Scientist: The target is a DUF2267 domain-containing protein: MATTGITALDHSVQVAAEWLNELSDRLDWPRDNRASYLLLRTVLHAVRDWLNPDEAADLAAQLPLLVRGVYYEGWNPSSTPVHPRSKTAFMERIDKAFSKDSLADPEAAVSAVFWLLDRHVSGGEIEQVRHAMRKELRDLWP

The starting minibinder is: MEELARKFEEAINNDDKIDEALDLLIEELDEDISIEEFDKYIEFYERLFEAIKERPALRNKKIMKLVVKADQKIYKKVMEFLLEEEDEEEDE

Here is the predicted structure of the unmutated complex.
């Protein structure tokens, strides 16, 4: 491969891996990252769907390449924002994703993803995302 | 490769050429490309994406649909290469 040791592809993969490692460490989960990947994907999809298309694209612009690809997988902007946008509906997505290996504390898991986003996304953008959520979901943010 | 590179160079400085560059990238990502070609496509795309971010006029519905599609296809292609590497990995 290149003599530089870093390519655009390798860098993109490394950045995505760092996000997963941070999430796993926050949750005290193993760094094989399988559960963390499923959690991140599920929460990102839910957040994306809670936002109107312009808001969803604004958030996406601050995500690294591969995380943005995961975020956009299966996106149907004509059906967003979803209804209802309750915490119950949000958490049902997480419960469904982990139906075969239920999480001990799904709210803590979602809060960890929100913490991860808060670490990497600008405060102004985080505030816009939080504003699109009802208070019960906003309370899960740090 | 040469055609995509030329299209990207044109698009960086010409908002009217952004959609053509993205269309070509999306077509190329559907082809059987080498990891070296893919790496260059990532490099080109990331520069183009930064240009789009800095130009609010380019955040129109048509361009954003192409960006979404490019992001999705790049992710899929990365996963394809990583799975091939896992299947071939023997001495790491």
């Amino acid at each position: 491969m290149a003599t530089t040791g870093i390519t655009a592809l390798d860098h993109s993969v490394q950045v995505a891996a760092e996000w997963l490692n941070e999430l796993s460490d926050r949750l005290d989960w193993p760094r094989d990252n399988r559960a963390s990947y499923l959690l991140l994907r599920t929460v990102l999809h839910a957040v994306r769907d809670w936002l109107n298309p312009d808001e969803a694209a604004d958030l996406a612009a601050q995500l690294p390449l591969l995380v943005r690809g995961v975020y956009y997988e299966g996106w149907n902007p004509s059906s967003t924002p979803v209804h209802p946008r309750s915490k119950t509906a949000f958490m049902e997505r997480i419960d469904k994703a982990f139906s075969k290996d239920s999480l001990a504390d799904p709210e803590a898991a979602v809060s960890a993803v929100f913490w991860l986003l808060d670490r990497h996304v600008s405060g102004g953008e985080i505030e816009q995302v939080r504003h699109a959520m009802r208070k019960e979901l906003r309370d899960l943010w740090p | 490769m040469e055609e995509l590179a030329r299209k990207f160079e044109e698009a960086i400085n010409n908002d009217d050429k952004i959609d053509e560059a993205l269309d070509l990238l999306i077509e190329e990502l559907d082809e059987d490309i080498s990891i070296e070609e893919f790496d260059k496509y990532i490099e080109f795309y990331e520069r183009l994406f930064e240009a789009i971010k800095e130009r609010p006029a380019l955040r129109n519905k048509k361009i954003m649909k192409l960006v979404v599609k490019a992001d999705q296809k790049i992710y899929k292609k990365v996963m394809e290469f990583l799975l091939e590497e896992e299947d071939e990995e023997e001495d790491e």

Colleague: All structures and binding outcomes here are computer predictions, not measurements.

Scientist: Take the binder mutations R55Q and Y75F. Arg55 has no steady contact, while Tyr75 hydrogen-bonds to target Tyr37 and rests on target Gly69 and Val70. Does predicted binding get better or worse?

Colleague: Most likely neither, so the start remains the running best. Phe75 gives up the hydrogen bond and packs against target Leu66 and Val70, suggesting the hydroxyl is dispensable.

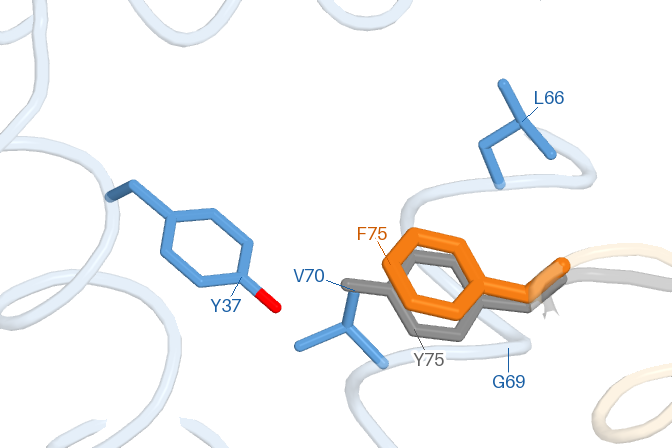
Y75F near target Tyr37, Leu66, Gly69 and Val70, with the old side chain gray, the new one orange and target residues blue. The close-ups each come from a single predicted structure, whose polar contacts are dashed; the discussion ignores those that don't recur across predictions.

Scientist: Categorise E46V, D71S and I74F. Binder Glu46 and Ile74 touch target Leu65; Asp71 lies against target Tyr72 and salt-bridges to target Arg68.

Colleague: Strongly affinity-reducing, by prediction. No reliable pose emerges. Serine cannot keep the salt bridge and phenylalanine may crowd target Leu65, but the mutations cannot be judged separately.

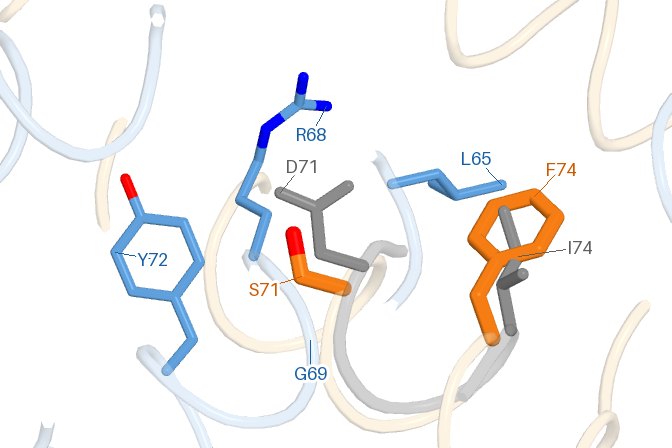
D71S and I74F with target Leu65, Arg68, Gly69 and Tyr72.

Scientist: Do I35V, D39E and D71I improve or worsen binding? Binder Ile35 touches target Leu9, Asp39 hydrogen-bonds to the backbone of target Ala8 and Leu9, and Asp71 pairs with target Arg68.

Colleague: They are predicted to worsen it greatly, leaving the placement uncertain. The salt bridge is again removed, and the longer glutamate may fit the backbone site poorly.

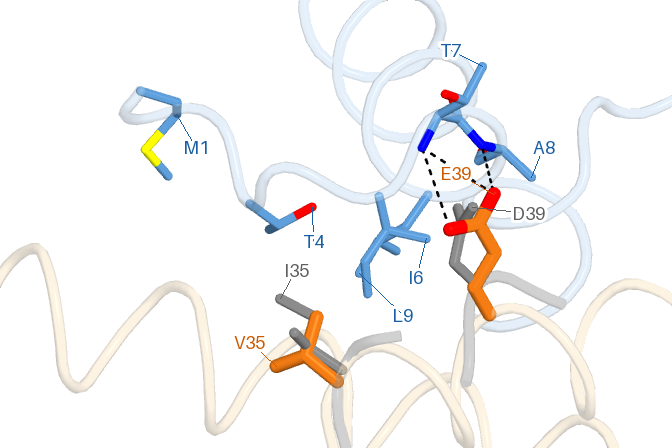
D39E and I35V beside target Ile6, Thr7, Ala8 and Leu9.

Scientist: Do F38I, F49N and R59E impair binding? Binder Phe38 touches target Leu9, Phe49 lies against target Ala61 and Arg68, and Arg59 salt-bridges to target Asp58.

Colleague: Yes, predicted binding suffers severely. The binder shifts: Ile38 meets target Ile6, Asn49 and Glu59 hold nothing steadily, and Asp39 loses its backbone bonds. Losing a ring and reversing a complementary charge could both contribute.

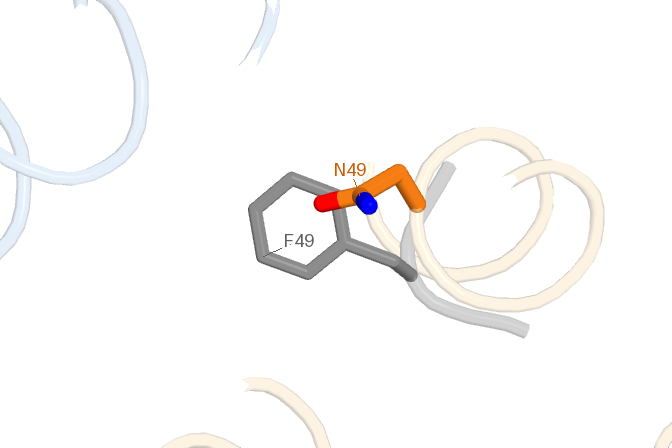
F49N, with the old binder laid onto the new pose and no target residue close enough to draw.

Scientist: Would I35K, R59F and V68L make a stronger or weaker binder? Ile35 touches target Leu9, Arg59 pairs with target Asp58, and Val68 sits against target Tyr72 and Trp75.

Colleague: Much weaker, as modelled. Binder Lys35 and Leu68 keep the same partners, but Phe59 has none. The missing salt bridge is a plausible cause, though placing lysine against a leucine may also cost something.

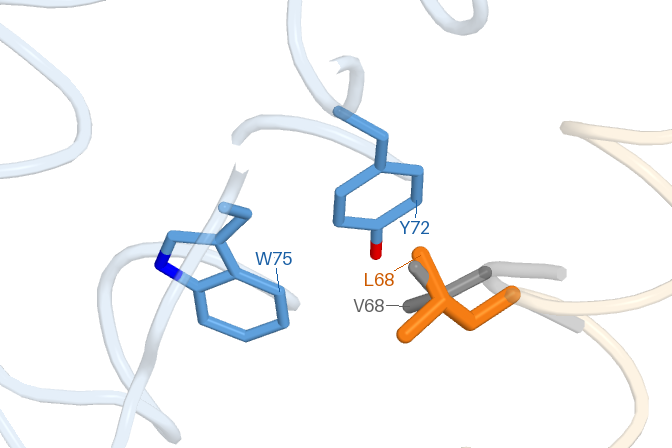
V68L with target Tyr72 and Trp75.

Scientist: Evaluate I42Y, R59Y and D71F. Binder Ile42 packs against target Ala8 and Leu9, while Arg59 and Asp71 bridge to target Asp58 and Arg68.

Colleague: Predicted affinity decreases sharply, with no dependable pose. Aromatic rings cannot replace either charge pair, and tyrosine may be too bulky at 42.

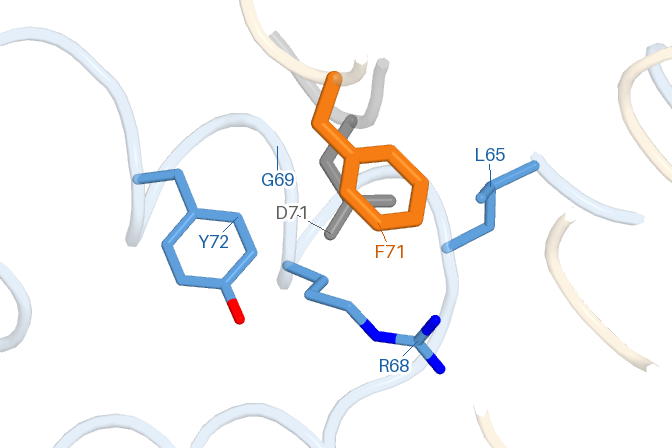
D71F with target Leu65, Arg68, Gly69 and Tyr72.

Scientist: Is binding better or worse with D39S and Q72E? Binder Asp39 bonds to the backbone of target Ala8 and Leu9; Gln72 rests on target Tyr72 and bonds to its backbone.

Colleague: Better, the predictions say, and this mutant becomes the running best. Binder Ser39 keeps the backbone bonds, Glu72 adds target Glu73 and moves its bond to target Gly74's backbone, and Ile42 now reaches target Leu65. A small neutral hydroxyl may be easier to bury than a carboxylate, but either mutation could be responsible.

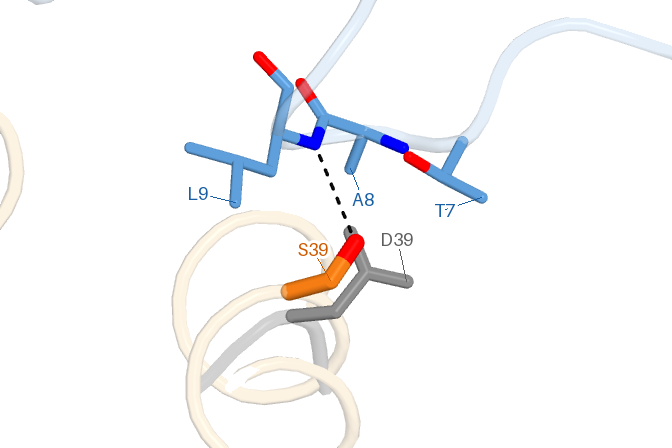
D39S with target Thr7, Ala8 and Leu9.

Scientist: How would you categorise S39W, I42V and I74F? Binder Ser39 makes those backbone bonds, Ile42 spans target Ala8, Leu9 and Leu65, and Ile74 touches target Leu65.

Colleague: Heavily affinity-reducing, in the predictions. Binder Trp39 packs without the hydrogen bonds, the shorter Val42 retains only target Leu65, and Phe74 keeps its partner. Extra bulk seems a poor substitute for a precise fit.

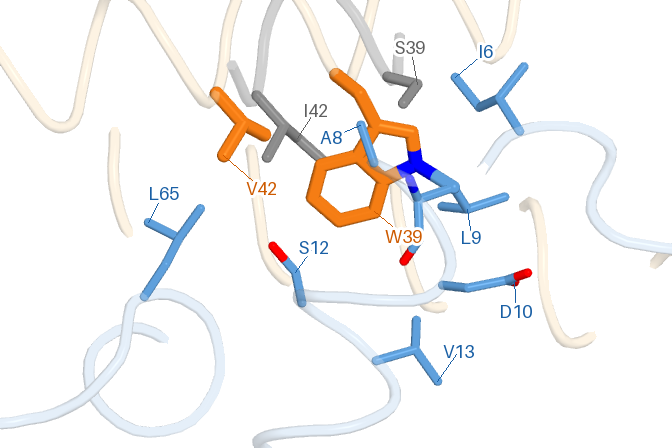
S39W and I42V with target Ala8, Leu9, Ser12 and Leu65.

Scientist: Do P56G, E72K and Y75L improve or worsen things? Binder Pro56 is a loop residue without steady contact. Glu72 touches target Tyr72, Glu73 and Gly74, and Tyr75 touches target Tyr37, Gly69 and Val70.

Colleague: They improve predicted binding, giving a new running best. Binder Lys72 keeps only target Tyr72, Leu75 covers target Gly69, Val70 and Glu73, and Lys53 gains a bond to target Ala61's backbone. Leucine may fit more snugly, or glycine may relax the loop; neither is tested alone.

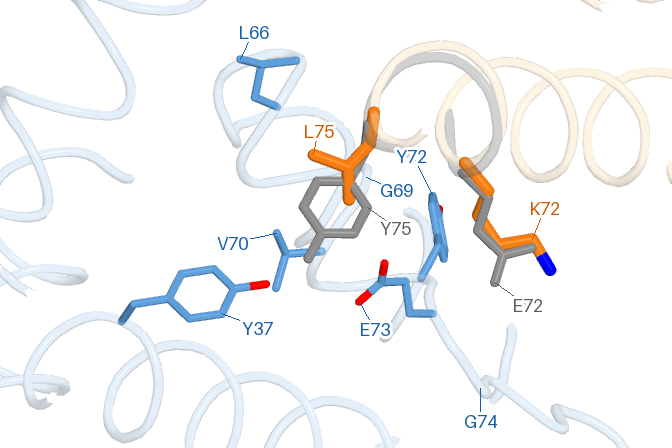
Y75L and E72K with target Tyr37, Gly69, Val70, Tyr72 and Glu73.

Scientist: Do K65Y, K72E and D91N impair binding? Of these binder residues, only Lys72 has a steady contact, with target Tyr72.

Colleague: No, predicted binding is left intact, and the running best stands. Binder Glu72 regains target Glu73 and Gly74, while Tyr65 and Asn91 make no lasting contact. The lysine's charge thus seems unlikely to explain the previous gain.

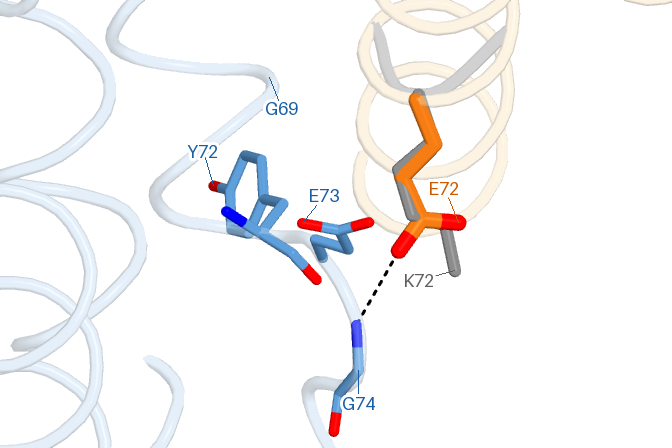
K72E with target Gly69, Tyr72, Glu73 and Gly74.

Scientist: Stronger or weaker with E20D, F49H and V68A? Binder Glu20 has no steady contact, Phe49 touches target Ala61 and Arg68, and Val68 touches target Tyr72 and Trp75.

Colleague: Neither; it is predicted to be comparable and is not adopted. Binder Ala68 keeps its partners, and His49 keeps its own while hydrogen-bonding to target Arg68. Unlike asparagine, histidine retains a flat ring, which may be what matters.

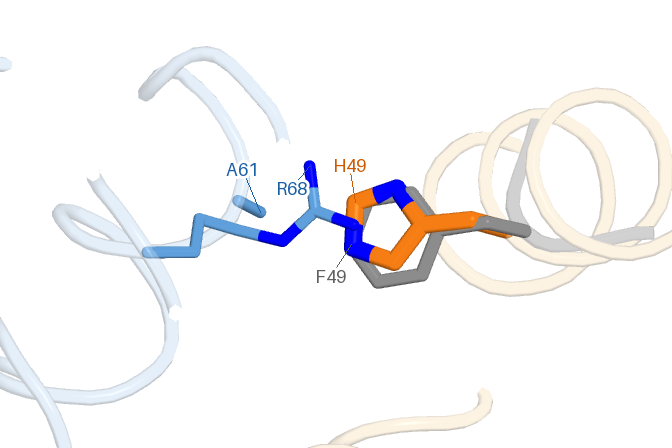
F49H with target Ala61 and Arg68.

Scientist: What is the effect of N13E, I35V and K72E? Binder Asn13 lacks steady contact, Ile35 touches target Leu9, and Lys72 touches target Tyr72.

Colleague: None discernible on predicted affinity, so nothing carries forward. Binder Glu72 adds target Glu73, and Val35 only grazes target Leu9. That contact looks peripheral, which points to D39E or D71I in the earlier mutant containing I35V.

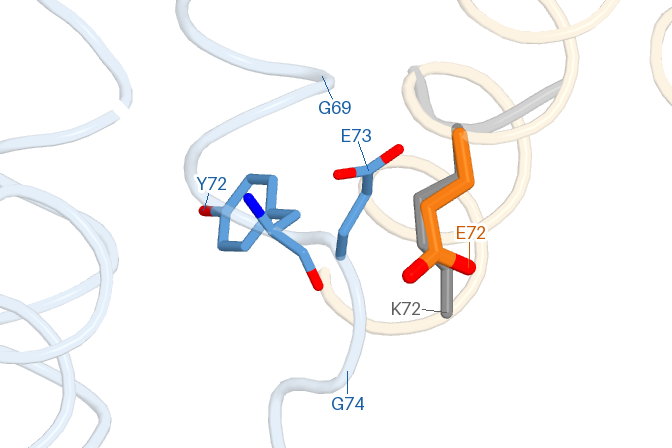
K72E beside target Gly69, Tyr72, Glu73 and Gly74.

Scientist: Better or worse with F38I, I42W and L58S? Binder Phe38 touches target Leu9, Ile42 spans target Ala8, Leu9 and Leu65, and Leu58 brushes target Ala61.

Colleague: Far worse, most likely, going by the predictions. Binder Trp42 adds target Ser12 and Leu66, but Ile38 loses contact and Ser39 loses its backbone bonds. The big ring may wedge that end out of position.

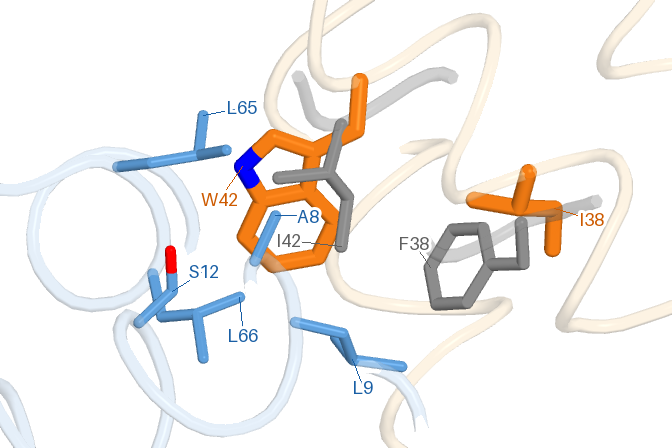
I42W and F38I with target Ala8, Leu9, Ser12, Leu65 and Leu66.

Scientist: Categorise V68A with K72E. Binder Val68 and Lys72 both touch target Tyr72, and Val68 also meets target Trp75.

Colleague: Affinity-neutral, as computed, leaving the running best unchanged. Binder Ala68 again reaches both rings, so a methyl group seems sufficient. Glu72 sits near the like-charged target Glu73 without an evident penalty.

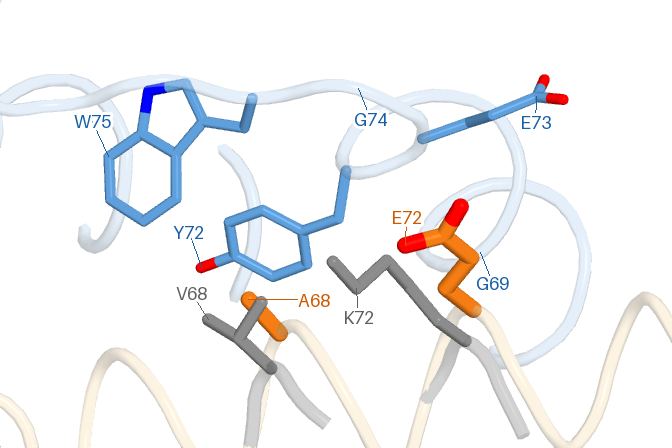
K72E and V68A with target Tyr72, Glu73 and Trp75.

Scientist: Do K72E and V78T improve or worsen binding? Binder Lys72 rests on target Tyr72, and Val78 on target Leu9 and Leu66.

Colleague: Neither; the prediction looks neutral and the mutant is set aside. Binder Glu72 again reaches target Glu73 and Gly74. Thr78 keeps both leucines, probably because it shares valine's branched shape.

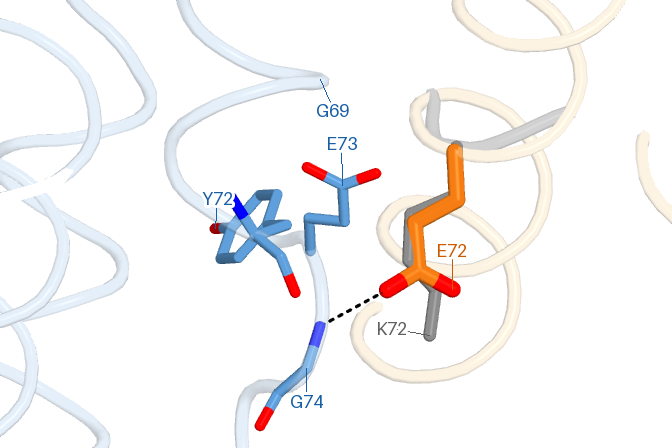
K72E near target Gly69, Tyr72, Glu73 and Gly74.

Scientist: Do I42L, K53L and K72L impair binding? Binder Ile42 spans target Ala8, Leu9 and Leu65, Lys53 bonds to target Ala61's backbone, and Lys72 touches target Tyr72.

Colleague: Yes, predicted binding is impaired. Binder Leu42 loses target Leu65, Ser39 loses its bond to target Leu9, and Leu53 packs without a hydrogen bond. Leu72 keeps its partner, so altered branching at 42 or the missing amine at 53 seems the likelier cause.

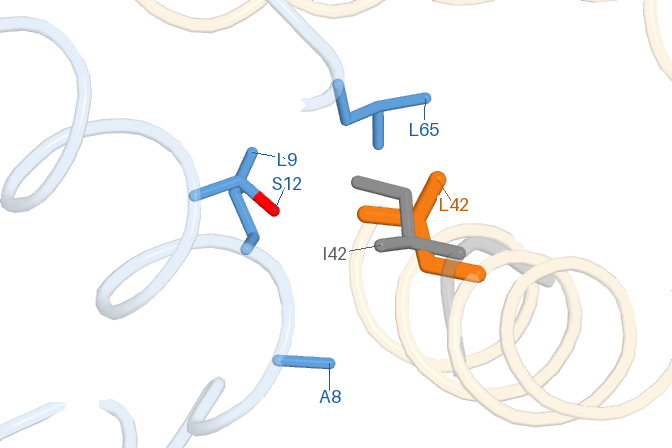
I42L with target Ala8, Leu9, Ser12 and Leu65.

Scientist: Would M64Q and I74R bind more strongly or weakly? Binder Met64 lies against target Ala57 and Tyr72, and Ile74 against target Leu65.

Colleague: Much more weakly, by prediction, with no trustworthy pose. Both mutations put polar groups into nonpolar contacts, and burying arginine against a leucine could be especially costly.

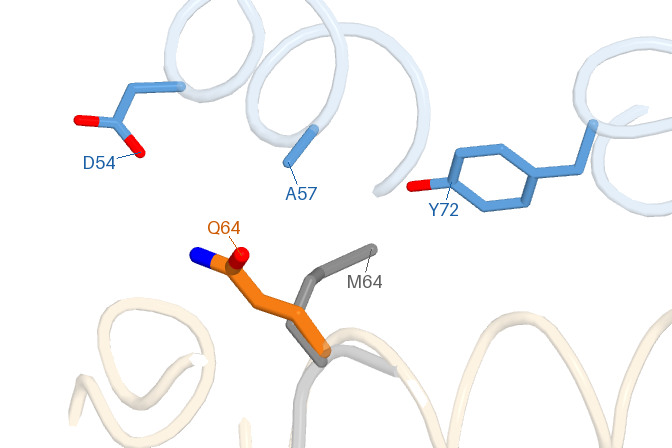
M64Q laid onto the earlier design's pose, with target Asp54, Ala57 and Tyr72.

Scientist: Evaluate K40Y, I42N and I74V. Binder Lys40 has no steady contact, Ile42 and Ile74 share target Leu65, and Ile42 also covers target Ala8 and Leu9.

Colleague: Predicted affinity decreases steeply. Binder Val74 still reaches target Leu65, but Asn42 merely skims it and target Ser12, and Ser39 loses its backbone bonds. An amide probably suits this hydrophobic patch poorly.

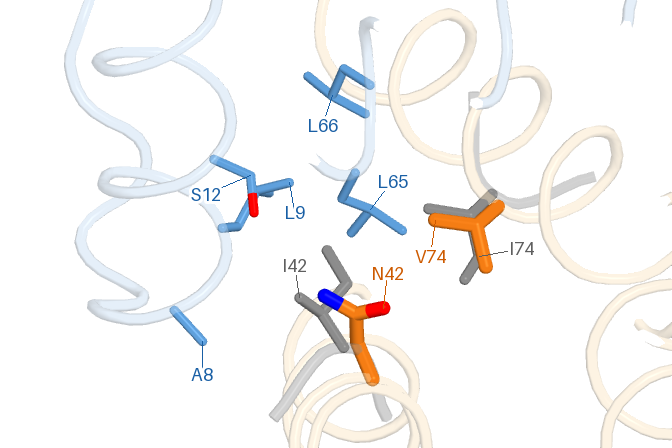
I42N and I74V with target Ala8, Leu9, Ser12, Leu65 and Leu66.

Scientist: Is binding better or worse with A70V and K72E? Binder Ala70 has no steady contact, and Lys72 touches target Tyr72.

Colleague: Most likely neither, in the predictions, so the running best stays. Binder Val70 makes no lasting contact. Glu72 gains target Glu73 and Gly74 while Leu75 loses target Glu73 and Met64 loses target Ala57, perhaps an even trade.

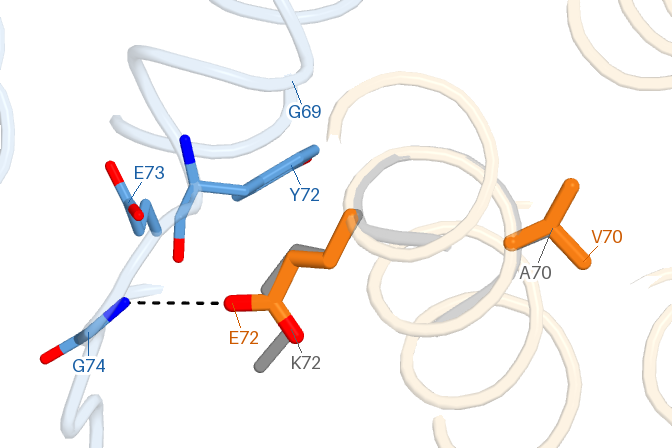
K72E and A70V with target Gly69, Tyr72, Glu73 and Gly74.

Scientist: Which design comes out best overall?

Colleague: The one carrying D39S, P56G, Q72K and Y75L, with a confidently modelled interface and better predicted binding than the start: MEELARKFEEAINNDDKIDEALDLLIEELDEDISIEEFSKYIEFYERLFEAIKERGALRNKKIMKLVVKADKKILKKVMEFLLEEEDEEEDE

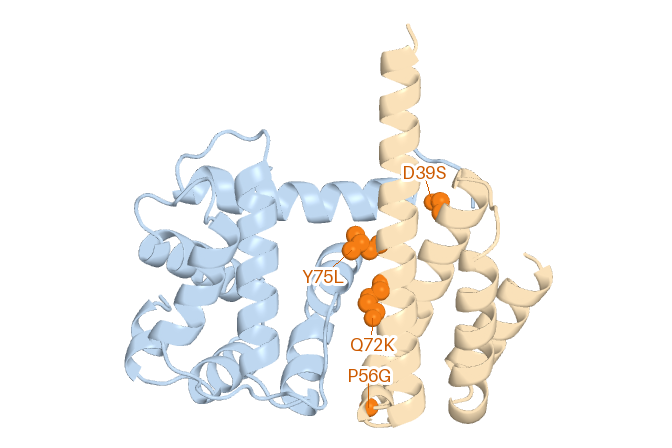
The final complex, with the target pale blue, the binder pale orange and side chains that differ from the start as orange spheres.

Scientist: So what does this target want from a binder?

Colleague: The predictions favor close hydrophobic packing on target Leu9 and Leu65, from binder Phe38, Ile42 and Ile74. Every mutant altering one of those fares worse, though always with other mutations present. They also favor a small hydrogen-bonding side chain at binder 39 for the backbone of target Ala8 and Leu9, a ring at 49, and leucine at 75. Binder Arg59 and Asp71 look worth keeping for their salt bridges to target Asp58 and Arg68, as do Lys53 for its backbone bond and Met64 for its packing.

There is more freedom elsewhere on the binder: valine at 35, alanine at 68, either charge at 72 and threonine at 78 all appear tolerated. The predictions argue against bulky rings at 39, 42 or 74, polar groups at 42 or 74, and giving up either salt bridge.